The target is the iron superoxide dismutase of Mycobacterium tuberculosis.

Target sequence: MAEYTLPDLDWDYGALEPHISGQINELHHSKHHATYVKGANDAVAKLEEARAKEDHSAILLNEKNLAFNLAGHVNHTIWWKNLSPNGGDKPTGELAAAIADAFGSFDKFRAQFHAAATTVQGSGWAALGWDTLGNKLLIFQVYDHQTNFPLGIVPLLLLDMWEHAFYLQYKNVKVDFAKAFWNVVNWADVQSRYAAATSQTKGLIFG

Starting minibinder: EVFSVEDFDGLEPEQAPHVAFDFFLMDLGMNGLIDQIDLSDPANRARAEEFIDFLIEEAGMTREEAERFFADKAAEYRRGR

Predicted starting complex, target first:
């Protein structure tokens, strides 16, 4: 089974200045994300060992570690792709139409997403996702990385509201971080994720 | 090790505890504790004492400062849970 790996970024750590500092990006990628990768690999390896030994006595711990660390790895993999030094502005095409249909307008979507981000308590995320059962866009909040996540949703746009994402630059003014985020959103990436989600999950969950 | 003393190089004194607490949460996540821990509960405090000791020894806080910081962060973490 192939191990998870820390992906390279498409841009230099300082490339998102002044919106997200290079100091934040370097620590966030090289330490935080790298730790989630290690934790996910360790959890998978422990589960493989348990199966080989037919010893599931640590199953509760191993499954908790898998969920936390793999979700951390997945969310951060998306996070880096969701950002661009050439980002900002608005989505286009089918995603723009879907956002307008779901939320009324891009401005209304952004207001709701901003409210979701700034009201996350403790460590968590705001997210835009594709509901594969209901075939619609939804905004939701994630606790830590793996909790309060609606089942069957494909995440498209994530905003990291853990303090490691903003504190070194914005301190306790997380509203300013959430505002700055819109200047660096990689809408091309979000559009690609939307297209993949709608085309590749059709009929996956039915009801 | 989730983090080391070198991860705090160049931080302002008021920033270091926040960075450390974020790493502490990751350490809890690495050990299956983050979703079940009541950080203000004495029964769960043994692991928190290592963090408090780190703040005292490596971030230059008094014990009173470190304990208040931890209690405040634990309350923030639990408020939305």
């Amino acid at each position: 089974m192939a191990e998870y790996t820390l992906p390279d970024l498409d841009w230099d750590y300082g490339a998102l200045e002044p919106h997200i500092s290079g100091q934040i990006n370097e620590l966030h990628h090289s330490k935080h994300h790298a730790t989630y990768v290690k934790g996910a690999n360790d959890a998978v390896a422990k589960l493989e060992e348990a199966r080989a030994k037919e010893d599931h006595s640590a199953i509760l711990l191993n499954e908790k570690n898998l969920a936390f660390n793999l979700a951390g790895h997945v969310n951060h993999t998306i996070w880096w792709k969701n950002l661009s030094p050439n980002g900002g502005d608005k989505p286009t095409g089918e995603l723009a139409a879907a956002i307008a249909d779901a939320f009324g307008s891009f401005d209304k979507f952004r207001a709701q997403f901003h409210a979701a981000a700034t009201t996350v308590q403790g460590s968590g995320w705001a997210a835009l996702g594709w509901d594969t059962l209901g075939n619609k866009l939804l905004i939701f909040q994630v606790y830590d990385h793996q909790t309060n996540f609606p089942l069957g949703i494909v995440p498209l746009l994530l905003l990291d509201m853990w303090e490691h994402a903003f504190y070194l630059q914005y301190k306790n003014v997380k509203v300013d971080f959430a505002k700055a985020f819109w200047n660096v959103v990689n809408w091309a990436d979000v559009q690609s994720r939307y297209a993949a989600a709608t085309s590749q999950t059709k009929g996956l969950i039915f009801g | 090790e989730v983090f080391s003393v070198e991860d705090f190089d160049g931080l302002e004194p008021e920033q270091a505890p926040h960075v450390a607490f974020d790493f502490f949460l990751m350490d809890l996540g690495m050990n299956g504790l983050i979703d079940q821990i009541d950080l203000s509960d004495p029964a769960n405090r043994a692991r928190a004492e290592e963090f408090i000791d780190f703040l005292i020894e490596e971030a230059g806080m008094t014990r009173e400062e470190a304990e208040r910081f931890f209690a405040d962060k634990a309350a923030e973490y639990r408020r939305g849970r």

All the structures and binding effects described here were computed rather than measured.

The first mutant was D35H, and as far as binding the target went, it was predicted to be neutral. Binder Asp35, in a loop, had formed a salt bridge with target Lys64. Histidine instead hydrogen-bonded to the target's Asp144 and Thr147, apparently an even trade. The starting sequence remained the working design.

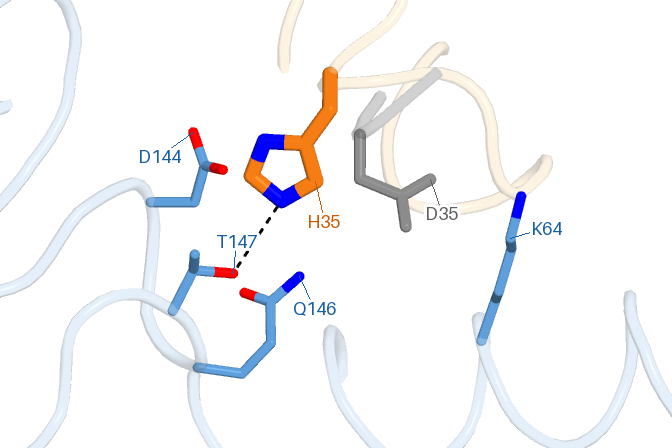
D35H, with the old side chain in gray, the new one in orange, and target Lys64, Asp144 and Thr147 in blue. The close-ups each come from a single predicted structure, whose polar contacts are dashed; the discussion ignores those that don't recur across predictions.

With H18V/M26W/G29Y, all in the binder's first helix, predicted affinity fell. Valine still touched target Glu163 and Tyr167 but could not make histidine's hydrogen bonds to them. Tryptophan gave up methionine's contact with target His32 while reaching Phe68 and Asn69, and tyrosine added hydrogen bonds to target Asp144 and Gln146. The new contacts seemingly did not cover the losses, and the mutant was dropped.

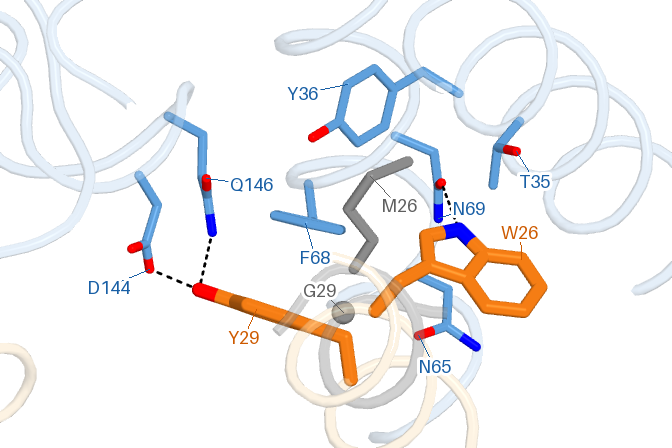
M26W and G29Y near target Tyr36, Phe68, Asn69, Asp144 and Gln146.

For E14D/A16I/M30N, binding was expected to be slightly stronger than the working design's. In the first helix, Asp14 formed a salt bridge with target Lys171, which the longer glutamate had only brushed. Asn30 exchanged methionine's packing against target Thr35 and Gly39 for a hydrogen bond to Asn69. Binder position 16 had no lasting target contact either way. Either new polar contact may have helped, and all three replacements were kept.

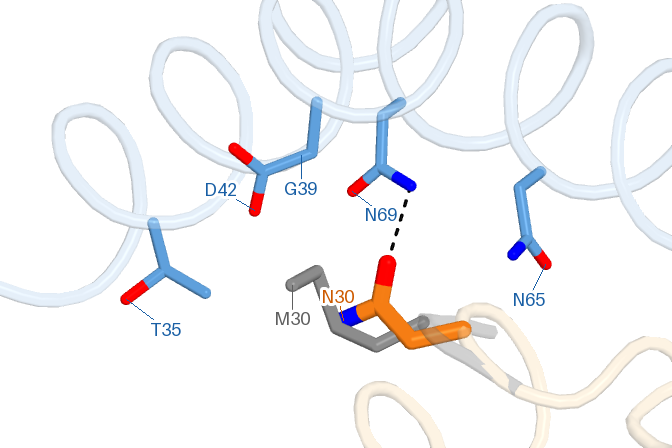
M30N among target Thr35, Gly39, Asn65 and Asn69.

Against that working design, I34L/N44V was predicted to make a better binder. Leu34 lay against target Phe68 and Asp144, just as isoleucine had in this loop, while position 44, in the binder's second helix, stayed out of steady contact. Binder Asp35 even lost its salt bridge to target Lys64. The contacts did not explain the gain, but both replacements were carried forward.

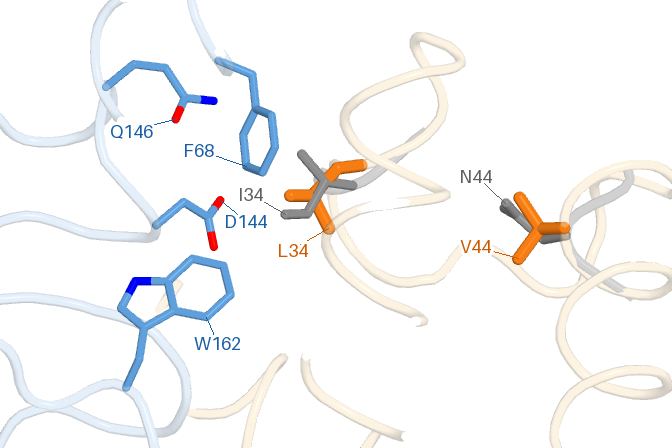
I34L and N44V, shown with target Phe68, Asp144 and Trp162.

In the D14E/Y77R mutant, modelled recognition of the target was poorer. Returning to glutamate removed the salt bridge with target Lys171. In the binder's third helix, Tyr77 had both rested against and hydrogen-bonded to target Asp144; arginine offered a salt bridge there and a hydrogen bond to Ser123. A flexible charge may have been a poor substitute for the ring, though neither replacement was tested alone. Neither was kept.

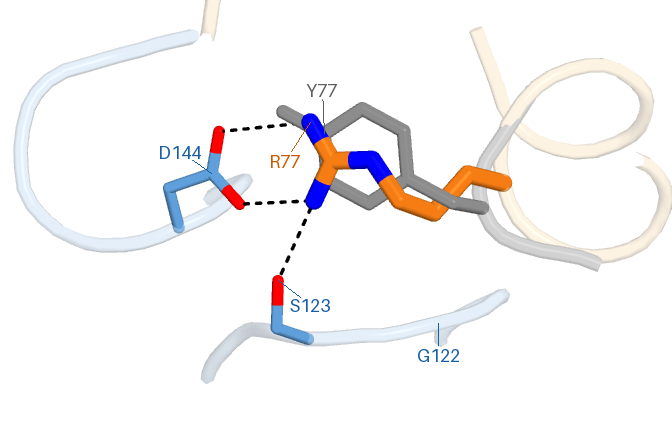
Y77R beside target Gly122, Ser123 and Asp144.

As far as predicted binding went, D14W/K73H/R79Q was severely detrimental, and it was discarded. Tryptophan leaned on target Lys171 without pairing with its charge. In the third helix, His73 lost lysine's salt bridge to target Glu163, and Gln79 lost arginine's hydrogen bond to target Gln121. Binder Gln15 and His18 also lost hydrogen bonds, so the cost may have come from a wider disturbance of the interface.

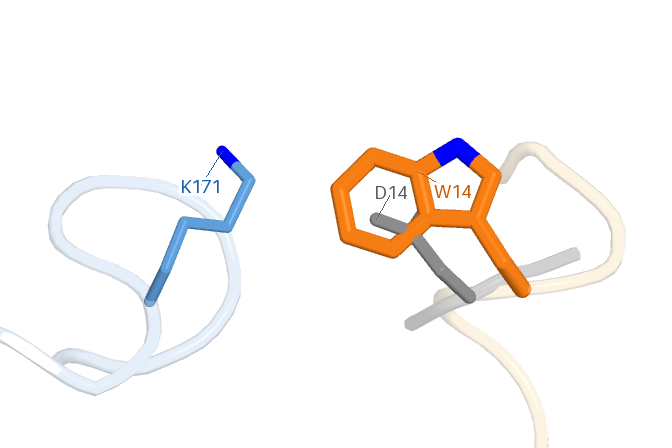
D14W next to target Lys171.

With F3Q/G10Y, in the binder's opening loop, computed affinity dropped. Position 3 only grazed target Lys31 before and after, while tyrosine gained packing against target Gln23. Binder Asp7, His18 and Asp22 each lost some packing, perhaps because the loop needed glycine's flexibility to sit well. The working design stayed as it was.

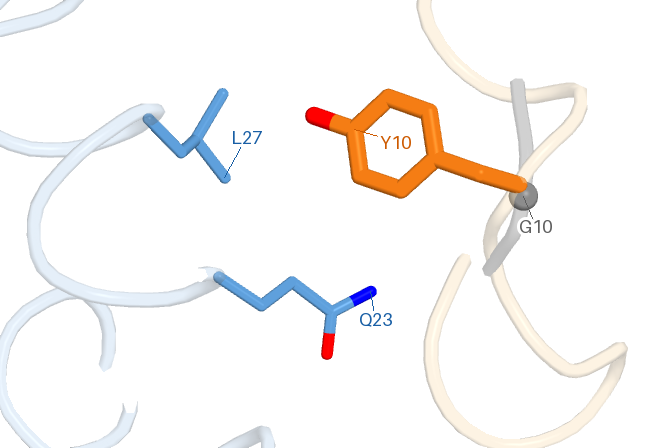
G10Y with target Gln23 and Leu27.

For M26N/N30T, binding was expected to be weaker than the working design's. Binder Met26 had stretched across target His32, Thr35 and Tyr36; the shorter asparagine hydrogen-bonded to His32 and Tyr36 but no longer covered Thr35. Thr30 touched target Phe68 and Asn69 but lacked the earlier hydrogen bonds to Asn65 and Asn69. The partly aromatic patch around target Tyr36 may prefer a nonpolar partner, although either replacement could have been responsible. Both were set aside.

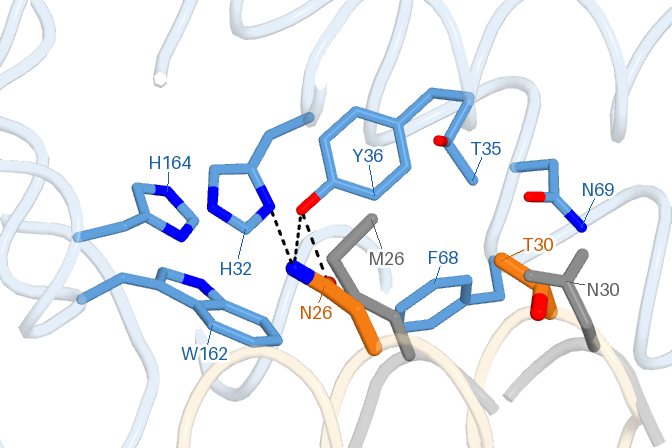
M26N and N30T facing target His32, Thr35, Tyr36, Phe68 and Asn69.

Against the working design, F23L was predicted to leave a poorer binder. Phe23, in the first helix, had rested on target Lys31 and His32, whereas leucine scarcely reached His32. Binder Asp7, Leu11 and Asp22 lost packing too. This single replacement suggested that being hydrophobic was not enough here, and that the ring's reach and flat face mattered. Phenylalanine stayed.

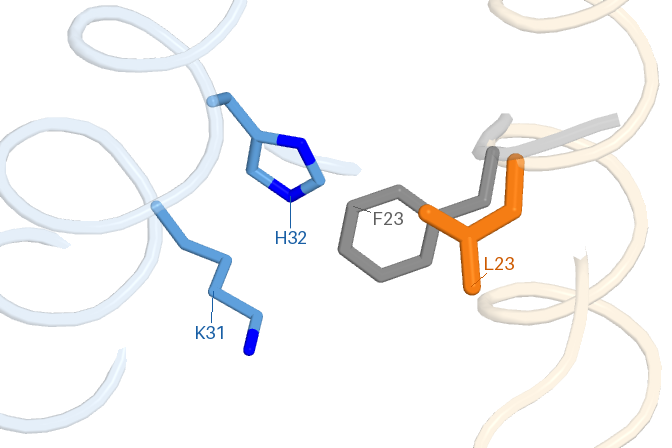
F23L alongside target Lys31 and His32.

In the Q15S/G29A/K73M mutant, predicted recognition of the target was intact. Serine lost glutamine's hydrogen bond to the backbone of target Leu168 and settled against Tyr167, while alanine's methyl group met target Phe68. Methionine gave up the salt bridge to target Glu163, and the one between binder Asp14 and target Lys171 vanished too. Those charge pairs appeared dispensable, or were offset by new packing. With no net gain, the mutant was not adopted.

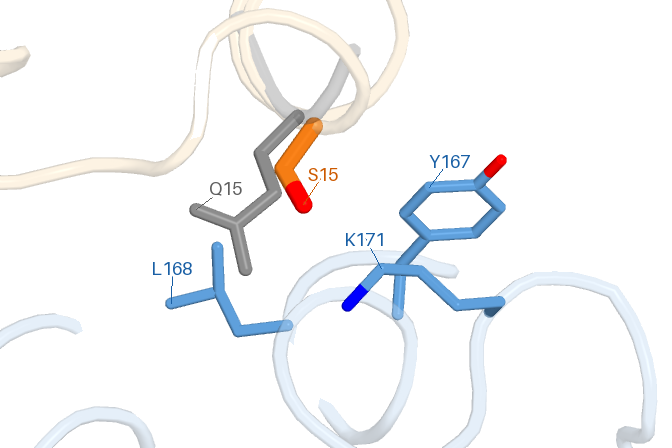
Q15S near target Tyr167, Leu168 and Lys171.

Where binding was concerned, V19I was predicted to be beneficial. Val19, in the binder's first helix, had touched target Leu168. Isoleucine, one carbon larger, held that contact and also reached target His164, with no contacts changing elsewhere. It probably filled a small gap without crowding its neighbours, and it joined the working design.

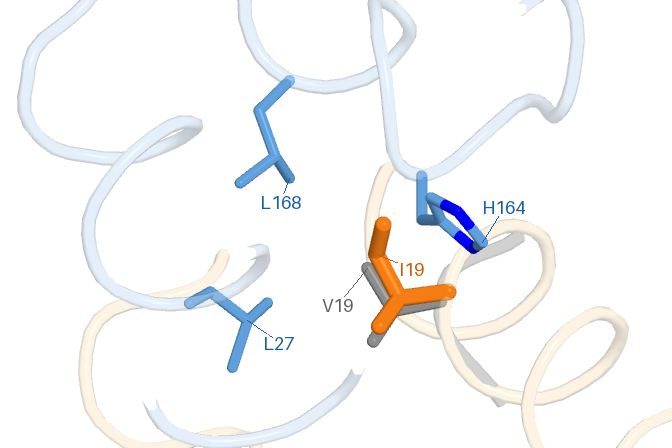
V19I with target Leu27, His164 and Leu168.

With H18Y/I19V, modelled affinity fell sharply. Tyrosine preserved the hydrogen bond to target Tyr167 but lost histidine's bonding and packing with Glu163, and valine gave up target His164. Binder Asp22 also sat close to the like charge of target Glu163. Undoing V19I likely explained part of the fall, and the larger ring at position 18 may have added to it. The pair was rejected.

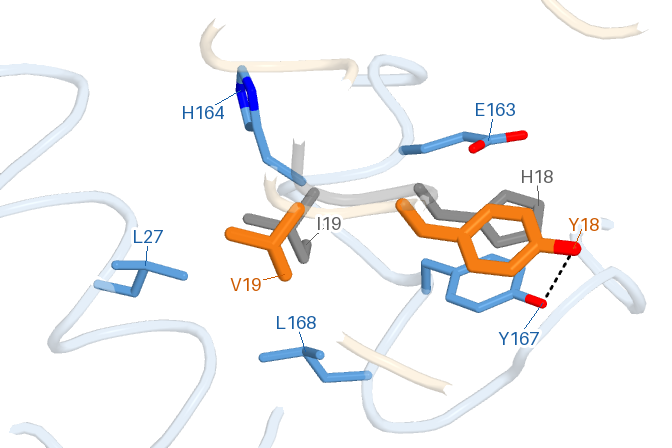
H18Y and I19V opposite target Glu163, His164, Tyr167 and Leu168.

For Q15E/G29A/N30A, binding was expected to be on par with the working design's. Glu15 lost the hydrogen bond to target Leu168's backbone but took over the salt bridge to target Lys171 from binder Asp14. Ala29 touched target Phe68. Ala30 could not hydrogen-bond to target Asn69, yet its backbone still bonded to Asn65. The exchanges seemed to balance, and the working design was unchanged.

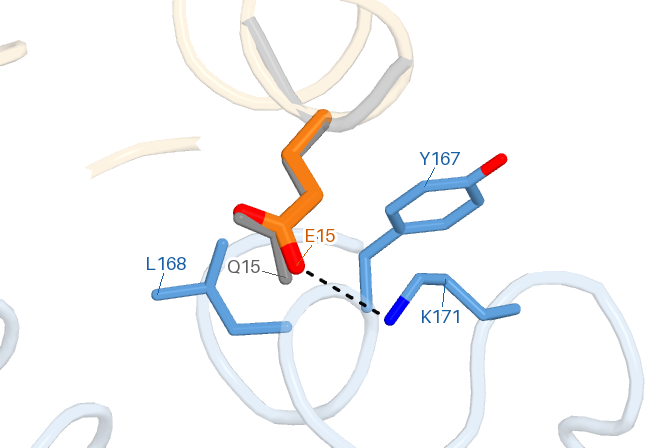
Q15E beside target Tyr167, Leu168 and Lys171.

Compared with the working design, I19V/G29A was predicted to give a poorer binder. Valine touched target Leu27 instead of His164 and Leu168, while alanine again met target Phe68. Since G29A had appeared in two neutral mutants and V19I had helped alone, the shorter side chain at position 19 was the likelier cause. Neither replacement was retained.

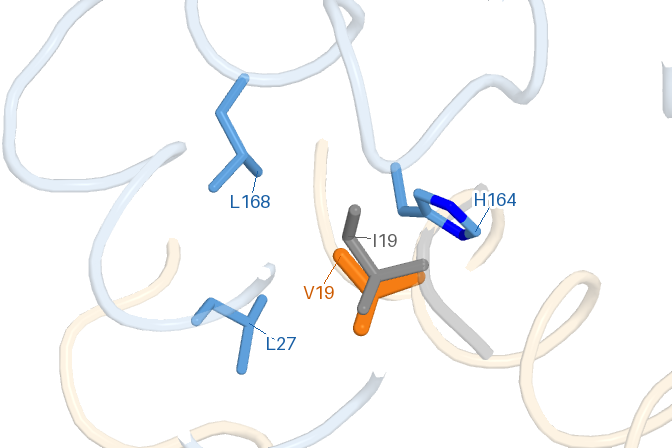
I19V among target Leu27, His164 and Leu168.

In the H18F/M26F/N30E mutant, computed recognition of the target was far poorer. Phe18 lay against target Tyr167 but had no polar atoms to reproduce histidine's hydrogen bonds. Phe26 covered the same target residues as methionine, and Glu30 touched target Thr35 while losing the bonds to Asn65 and Asn69. The missing hydrogen bonds were a plausible cause, though the three effects could not be separated. This mutant was also dropped.

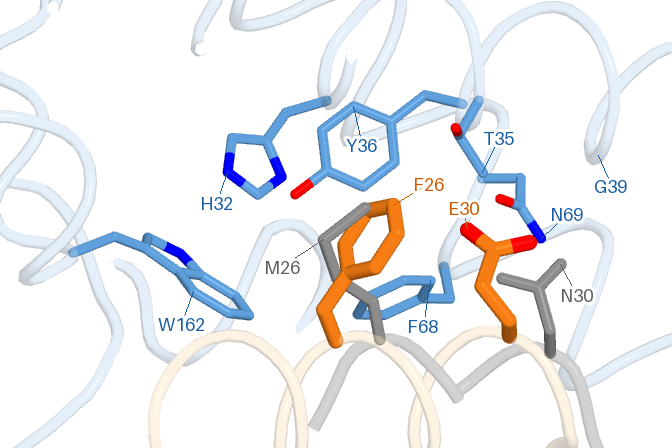
M26F and N30E near target His32, Thr35, Tyr36 and Asn69.

The best design overall carried E14D/A16I/V19I/M30N/I34L/N44V. It was predicted to bind far better than the start, with a confidently modelled interface.

Final sequence: EVFSVEDFDGLEPDQIPHIAFDFFLMDLGNNGLLDQIDLSDPAVRARAEEFIDFLIEEAGMTREEAERFFADKAAEYRRGR

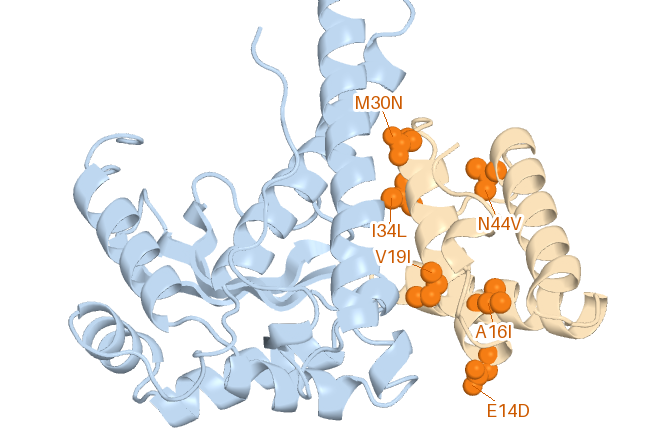
The whole final complex, with the target in pale blue, the binder in pale orange and the side chains that differ from the start as orange spheres.

Against this target, the predictions favor an interface carried by closely fitted side chains on the binder's first helix. The clearest preferences, each isolated by a single replacement, are isoleucine over valine at 19, spanning target His164 and Leu168, and phenylalanine over leucine at 23, against target Lys31 and His32. Combined mutants point less firmly to histidine at 18, bonding to target Glu163 and Tyr167, and to a flexible, nonpolar methionine at 26. Binder position 30 appears to suit asparagine or alanine, both of which preserved the backbone bond to target Asn65. Binder Asp22, never varied, supplies hydrogen bonds around target His164.

Beyond that helix, the favored binder has Leu34 against target Phe68, tested only together with Val44, and Tyr77 and Arg81 meeting target Asp144. Salt bridges from binder positions 14, 35 and 73 look negotiable. The predictions argue against shrinking positions 19 or 23, replacing His18 with a nonpolar or bulkier residue, and stripping the hydrogen bonds from positions 18 and 30 together.